Designing a nanobody against an aminotransferase domain

The target is an aminotransferase class I/classII large domain-containing protein from Pseudomonadota, and the sequence used may be just one domain of it.

Target sequence: MKALELVREQPERRRRIFKNTIYFRKQMKSLGFNILGDDHPITPVMLGDANVAQRMSKELLNNGIYAVGFSFPVVPKGMARIRLQINSEHTVEELDKAIKIFKKVGTNLKVI

The binder is a 120-residue nanobody, numbered sequentially rather than by an antibody scheme.

Starting sequence: QVQLQESGGGLVQAGGSLRLSCAASGSTSLIEGTGWYRQAPGKEREQVAGITSDGSTDYADSVKGRFTISRDNDTVYLQMNSLKPEDTAVYYCAAKALLSPSSFLARRYWGQGTQVTVSS

The two are predicted to dock like this:
Amino acid sequence: MKALELVREQPERRRRIFKNTIYFRKQMKSLGFNILGDDHPITPVMLGDANVAQRMSKELLNNGIYAVGFSFPVVPKGMARIRLQINSEHTVEELDKAIKIFKKVGTNLKVI
Amino acid sequence: QVQLQESGGGLVQAGGSLRLSCAASGSTSLIEGTGWYRQAPGKEREQVAGITSDGSTDYADSVKGRFTISRDNDTVYLQMNSLKPEDTAVYYCAAKALLSPSSFLARRYWGQGTQVTVSS
Repeated sequence: MKALELVREQPERRRRIFKNTIYFRKQMKSLGFNILGDDHPITPVMLGDANVAQRMSKELLNNGIYAVGFSFPVVPKGMARIRLQINSEHTVEELDKAIKIFKKVGTNLKVI
Repeated sequence: QVQLQESGGGLVQAGGSLRLSCAASGSTSLIEGTGWYRQAPGKEREQVAGITSDGSTDYADSVKGRFTISRDNDTVYLQMNSLKPEDTAVYYCAAKALLSPSSFLARRYWGQGTQVTVSS
């Protein structure tokens, strides 16, 4: 892609990232997840306990969500989390499917 | 993104064998799994075999022991032995690939299909 075309497309990508981020964060918070930050596309789902983060990451993968848990020593002890990066190309349908899976897994593991 | 091209279909006598190939191109490092599906006229598309990026395989009961899925680099194969007339279908390759290396979501990409016809 030529540099001029890339510059013209960047505001549209930022708007889509912002829209997708706000939507996803709102839906996840409404389910009861502890989401750190306000509107950043990197969306940390705070879990606290390393074992919970590991189990949740495994169950998410089993359901088609490719999310890795972070725990000590990568993050401070007691601050384990899953980080999700919202993409400008995510569709609402894809986000809704992911939210349903987070609800299922989160409920089963008593995170929410 | 990911493009898939199937090959190896054709006409074969019952009891015979065919080997299907699925060549992937594009962002192939993002592929998390590839599967073979089939669809006979008037029927729903069904998965017959799958292989994940870590090499785990799975098969439909109707093809277990007769079909073998394998991978070599960006090409996935389906070895079909002891073919029966009921295996007649269009066979599709599908891959699930991440949108980017950091994405938590994958999309499914389909090939155009290759006809397998098993005569009695």

The site combines target loops around Y66 and H90, a strand carrying L84 and Q85, and neighboring helices. The starting nanobody meets it mainly through CDR3. All structures here are computed, and whether binding rises or falls is a prediction that no measurement has checked. Each mutant is compared with the incumbent, the best design so far, and every swap is in the binder.

1. In CDR3, L99 grazes target H90, while F104 sits among target F24, I65, L84, Q85, I86 and H90 and pairs its backbone with Y66. What does L99S/F104Y do? The mutant is a far poorer predicted binder. It has no reliable pose, so contacts cannot explain the loss. The added hydroxyl may be unwelcome in a largely nonpolar pocket, but L99S could also be responsible.

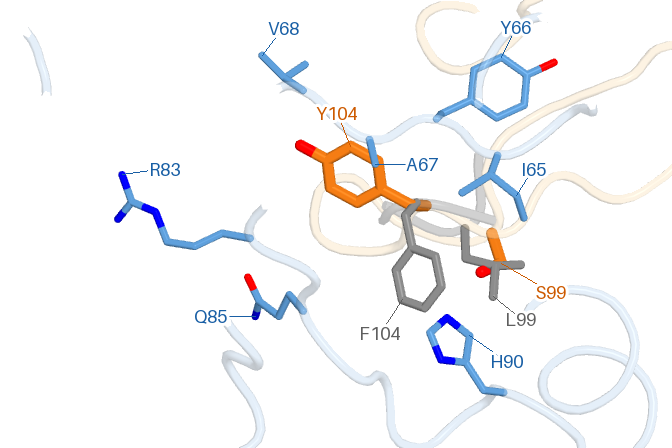
L99S/F104Y is laid onto the earlier pose near target Y66, Q85 and H90, with old side chains gray, new ones orange and target residues blue. Each close-up shows one of several predicted models, with close polar atoms joined by dashes; only those that persist from model to model count as bonds in the text.

2. E32 in CDR1 rests against target Y66. How does reversing its charge with E32R affect binding? Predicted binding is stronger, and R32 joins the incumbent. The arginine lies against the same tyrosine with no new partner. A plausible reason is that its flat, positively charged tip suits an aromatic ring better than a carboxylate does.

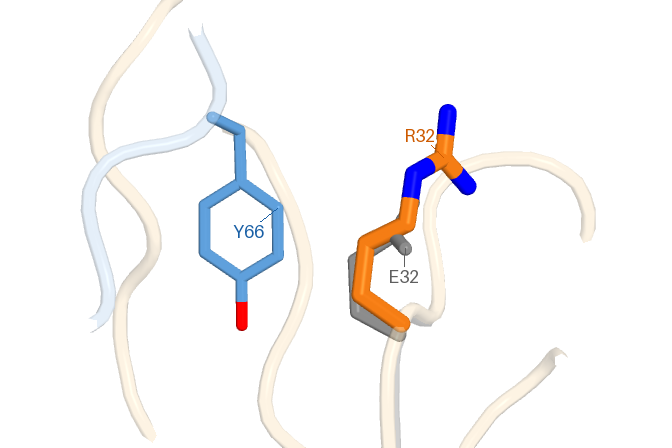
E32R is shown beside target Y66.

3. S102 in CDR3 touches and hydrogen-bonds to target Q85, and F104 occupies the pocket next to it. How does S102F/F104Y fare? It comes out far behind in the prediction, with no dependable placement on the target. Phenylalanine cannot make the serine's side-chain bond. Tyrosine at 104 is also shared with mutant 1, which casts suspicion on it without isolating it.

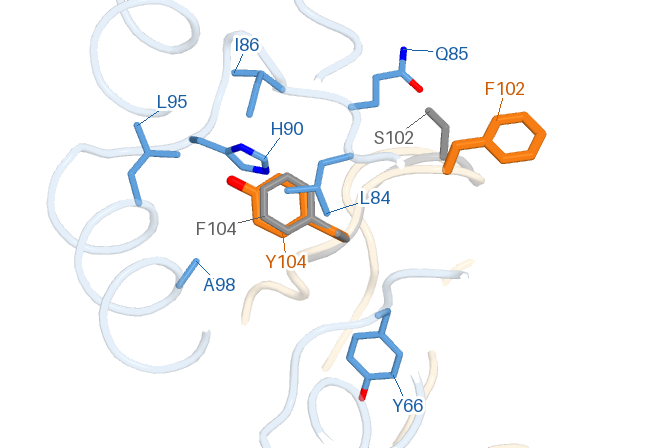
S102F/F104Y is shown with target Y66, L84, Q85 and H90.

4. With S102 still bonded to target Q85 and CDR3's A106 leaning on target Y66, what comes of S102G/A106V? Predicted affinity increases, and both swaps are kept. The pose shifts: the G102 backbone bonds to target N87, while V106 touches target L61 and G64 and pairs its backbone with G64. Binder S53 gains a hydrogen bond to Y66, binder D58 a salt bridge to target K58, and binder K96 a contact with L61. In exchange, binder F104 leaves target F24 and I65, and binder S103 loses its bond to H90. The gain probably reflects this broader seating, which cannot be assigned to either swap alone.

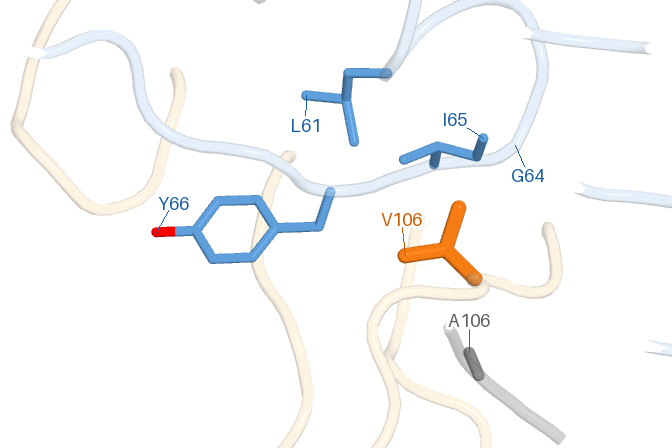
A106V is shown with target L61, G64, I65 and Y66.

5. G102 reaches target N87 through its backbone. What happens when G102K gives it a long, charged side chain? The swap is predicted to be harmless but no real help, so glycine stays. K102 bonds to target N87 and H90, again by its backbone, suggesting that the main chain does the work here.

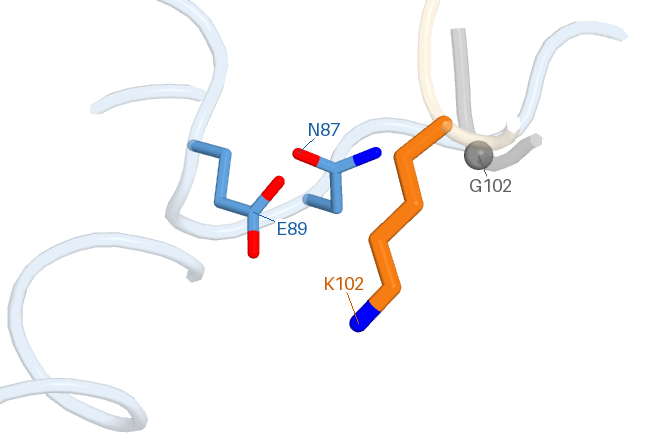
G102K is shown near target N87 and E89.

6. Target Y66 is contacted by binder R32 and hydrogen-bonded by S53 of CDR2. Where does R32I/S53V leave the design? Predicted binding is much weaker. I32 still touches Y66, but V53 finds no steady partner, and binder V106 comes away from target L61. Losing the arginine's charge, the serine's hydroxyl or both could account for it.

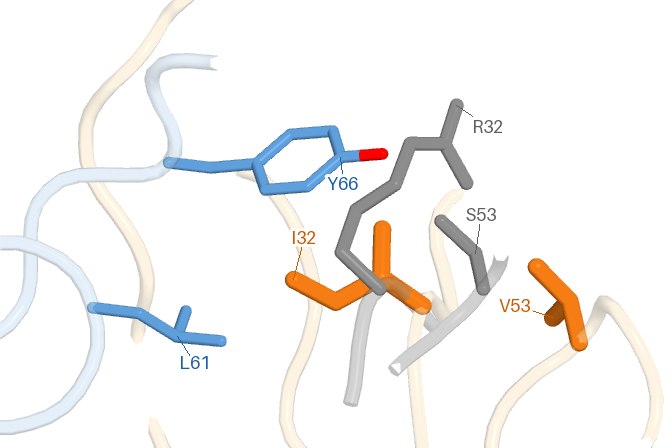
R32I/S53V is shown with target L61 and Y66.

7. Binder D58, in CDR2, forms a salt bridge with target K58. Binder K96, in CDR3, lies on target L61 and hydrogen-bonds to N62. What is the effect of D58W/K96Y? The mutant is a better predicted binder and becomes the incumbent. W58 lies against target K58, and Y96 covers L61 and N62 while preserving the bond to N62. Binder framework residue Q47 now bonds to N62 too. The rings likely bury enough of this helix to outweigh an exposed salt bridge, though their separate shares are unknown.

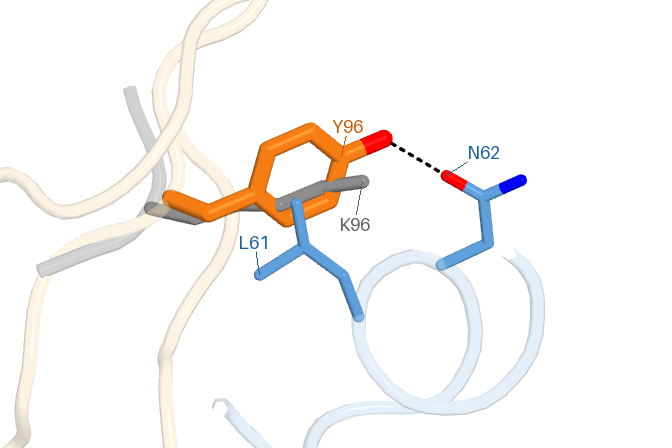
K96Y is shown with target L61 and N62.

8. In CDR1, R32 lies on target Y66 and G33 only brushes target L61. How does R32E/G33M compare? Predicted affinity decreases sharply. E32 still meets Y66, and M33 makes only glancing contact with L61 and Y66. Binder Q47, S53 and W58 lose their holds on target N62, Y66 and K58, respectively. Undoing the swap from mutant 2 probably costs something, and methionine may crowd a place where glycine fits.

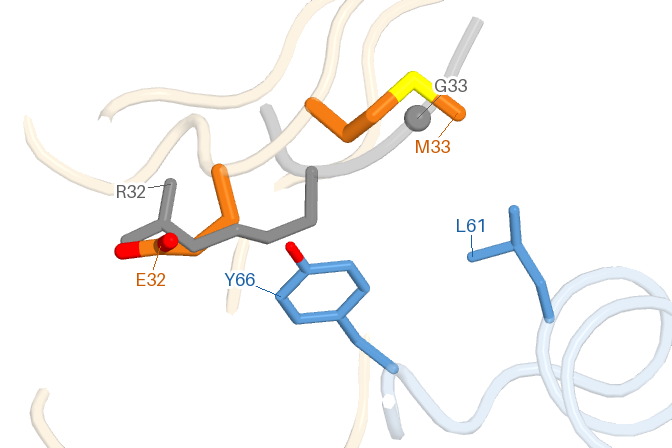
R32E/G33M is shown with target L61 and Y66.

9. Binder F104 now touches target L84, H90 and A98, while its neighbor L105 lies along the target helix at E94, K97 and A98. What follows from F104V/L105F? The pair is predicted to be harmful. V104 keeps the backbone bond to target Y66 but no longer reaches A98, while F105 adds target I65 to the leucine's contacts. Binder Y96 packs less against N62, and binder G102 loses a backbone bond to H90. A ring next door apparently cannot make up for an underfilled pocket.

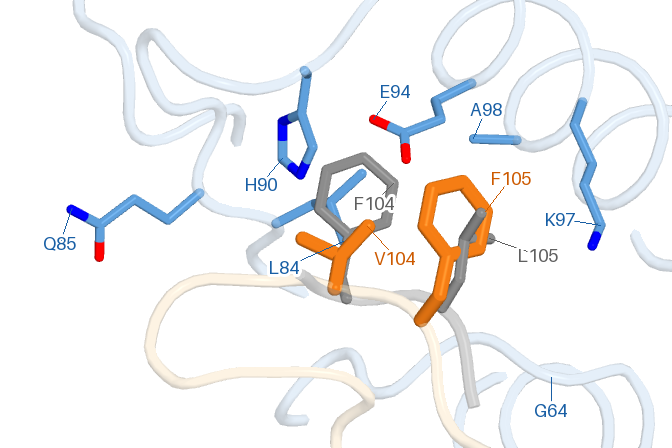
F104V/L105F is shown with target L84, H90, E94, K97 and A98.

10. Within CDR3, L98 rests on target Y66 and S103 has only slight contact with target H90. What does L98I/S103D bring? The mutant falls far behind in the prediction. I98 stays on Y66, D103 gains a hydrogen bond to H90, and binder F104 picks up target Q85. However, binder S53, Y96 and G102 lose their bonds to target Y66, N62 and N87. The swaps may reshape the loop, trading a local gain for losses across the site.

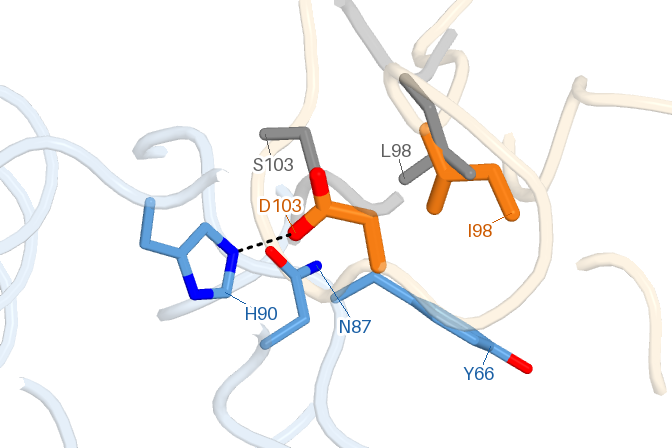
L98I/S103D is shown with target Y66, N87 and H90.

11. Binder S53 hydrogen-bonds to target Y66, and binder F104 sits against target L84, H90 and A98. How does S53V/F104W turn out? Predicted binding is stronger, and both swaps are carried forward. W104 keeps those contacts and the backbone pairing with Y66, extends to target F24, Q85, I86 and L95, and hydrogen-bonds to the Q85 backbone. V53 only skims Y66. Binder D54 gains target V68 and binder W58 gains L61, while binder L98 leaves Y66 and Y96 packs less against N62. Fuller occupation of the pocket is the likeliest explanation, although the swaps are not tested apart. Since V53 is acceptable here, R32I becomes the stronger suspect in mutant 6.

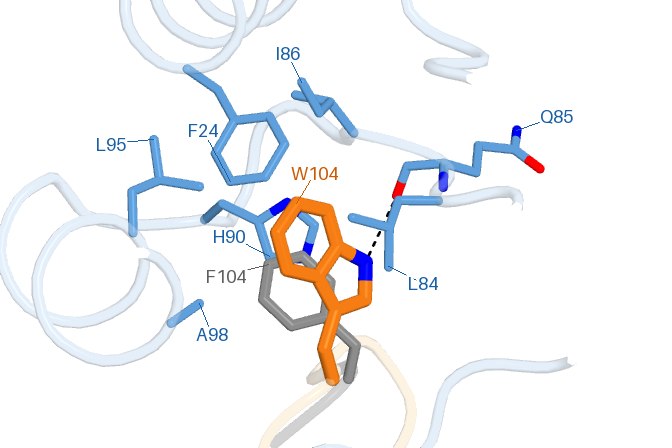
F104W is shown among target F24, L84, Q85, I86, H90, L95 and A98.

12. Binder Y96 lies on target L61 and bonds to N62, and binder W104 fills the pocket. What results from Y96L/W104F? Predicted affinity drops steeply. L96 keeps L61 but has no polar group for N62. F104 loses target F24, L95 and the bond to Q85. Binder D54 and W58 slip off V68 and L61, and new contacts from binder L98, V106 and R108 evidently do not compensate. Two anchors seem to weaken together.

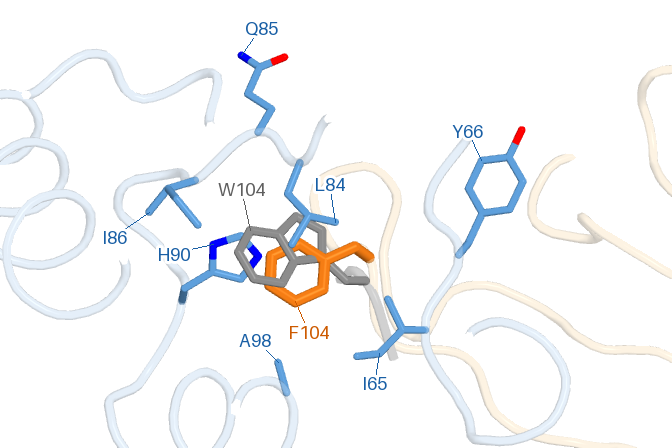
W104F is shown with target Y66, L84, I86, H90 and A98.

13. Binder V106 touches target G64 and pairs with its backbone, while binder Y96 holds target L61 and N62. With W104 left in place, how does Y96L/V106L do? It is a much poorer predicted binder. L106 keeps the backbone bond and spreads onto target L61, I65 and Y66. Yet L96 touches only L61, binder Q47 also lets go of N62, and binder D54 and W58 lose V68 and L61. The shared swap with mutant 12 points toward losing the tyrosine, though the bulkier L106 may contribute.

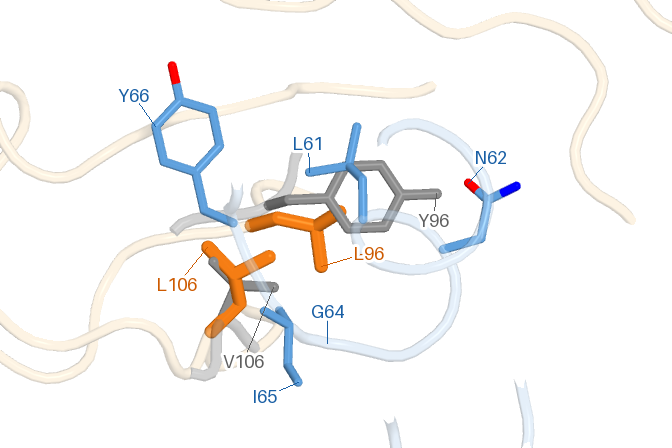
Y96L/V106L is shown with target L61, N62, G64, I65 and Y66.

14. What if Y96P/W104F replaces the tyrosine on target L61 and N62 and the tryptophan in the pocket? The change is predicted to be very harmful. P96 touches L61, but neither it nor binder Q47 bonds to N62, and F104 again falls short of target F24 and L95. The resemblance to mutant 12 suggests the same cause, perhaps compounded by proline constraining the backbone.

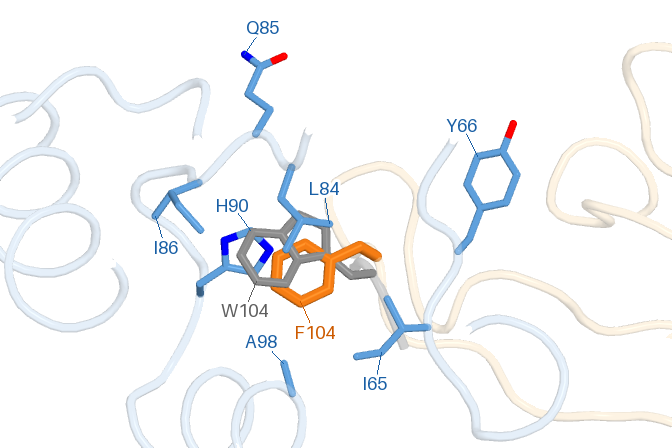
W104F is shown with target I65, Y66, L84, I86 and H90.

15. Binder R32 lies against target Y66, and binder V106 against target G64. How do the flexible methionines of R32M/V106M perform? Predicted binding is far weaker. No trustworthy pose emerges, leaving no contacts to interpret. The missing charge at 32 and the extra length at 106 are both possible causes.

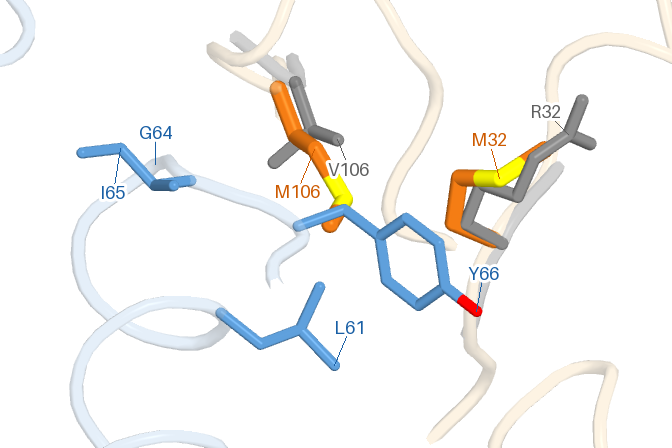
R32M/V106M is laid onto the earlier pose near target L61, G64, I65 and Y66.

16. Binder R32 contacts target Y66, and the adjacent G33 lightly touches target L61. What does R32L/G33H do to this part of CDR1? The mutant comes out far behind in the prediction, and its position on the target is uncertain. Like mutant 8, it removes the arginine and puts bulk in place of glycine, so the two effects remain entangled.

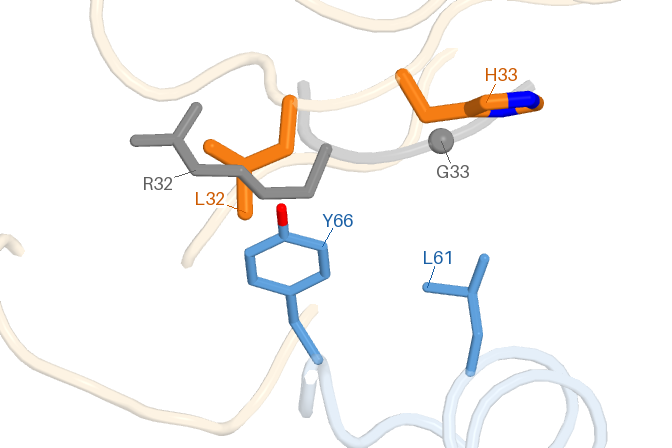
R32L/G33H is shown with target L61 and Y66.

17. Binder Y96 engages target L61 and N62, while binder W104 reaches target F24 and L95 and bonds to Q85. What is the outcome of Y96T/W104V? Predicted affinity decreases greatly, and no convincing pose is found. Presumably these short, branched side chains cannot cover the surfaces that the rings do.

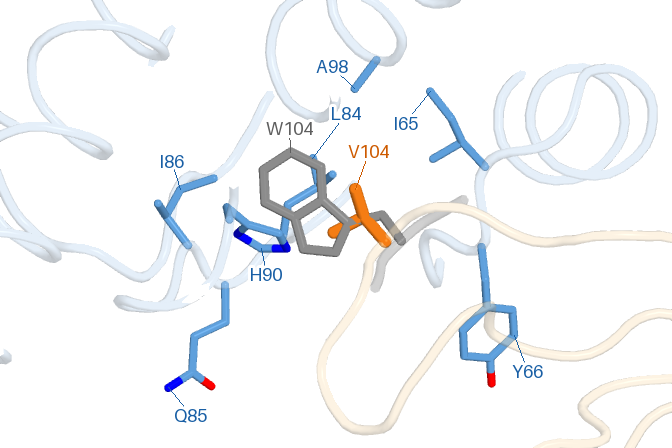
W104V is shown with target Y66, L84, Q85, I86, H90 and A98.

The best design overall is mutant 11, which carries E32R/S53V/D58W/K96Y/S102G/F104W/A106V. It is a far better predicted binder than the start, and its interface is modelled with confidence.

Final sequence: QVQLQESGGGLVQAGGSLRLSCAASGSTSLIRGTGWYRQAPGKEREQVAGITVDGSTWYADSVKGRFTISRDNDTVYLQMNSLKPEDTAVYYCAAYALLSPGSWLVRRYWGQGTQVTVSS

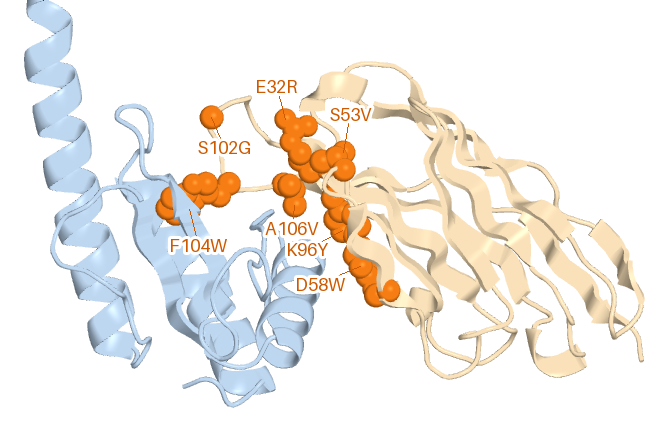
The whole final complex is shown with the target pale blue, the binder pale orange and side chains that differ from the start as orange spheres.

What, then, does this target want from a binder? The predictions favor tryptophan at binder position 104, filling the pocket lined by target F24, L84, I86, H90, L95 and A98 and bonding to the Q85 backbone. They favor tyrosine at 96, which both covers target L61 and bonds to N62, supported by binder W58 on target K58 and L61 and binder Q47 on N62. At 32 they favor arginine against target Y66, the only gain traced to a single swap.

Backbone bonds hold CDR3 along the site, joining binder 102 to target N87 and H90, 104 to Y66, and 106 to G64. Glycine or lysine serves at 102, compact valine suits 106, and leucine at 105 covers the helix around target K97.

The predictions argue against tyrosine or a small residue at 104, a nonaromatic replacement at 96, loss of the arginine at 32, bulk at 33, longer side chains at 106, and the L98I/S103D pair. These warnings come from paired swaps, so each is an inference. In these models, an extra contact is a poor bargain when it disturbs established ones elsewhere.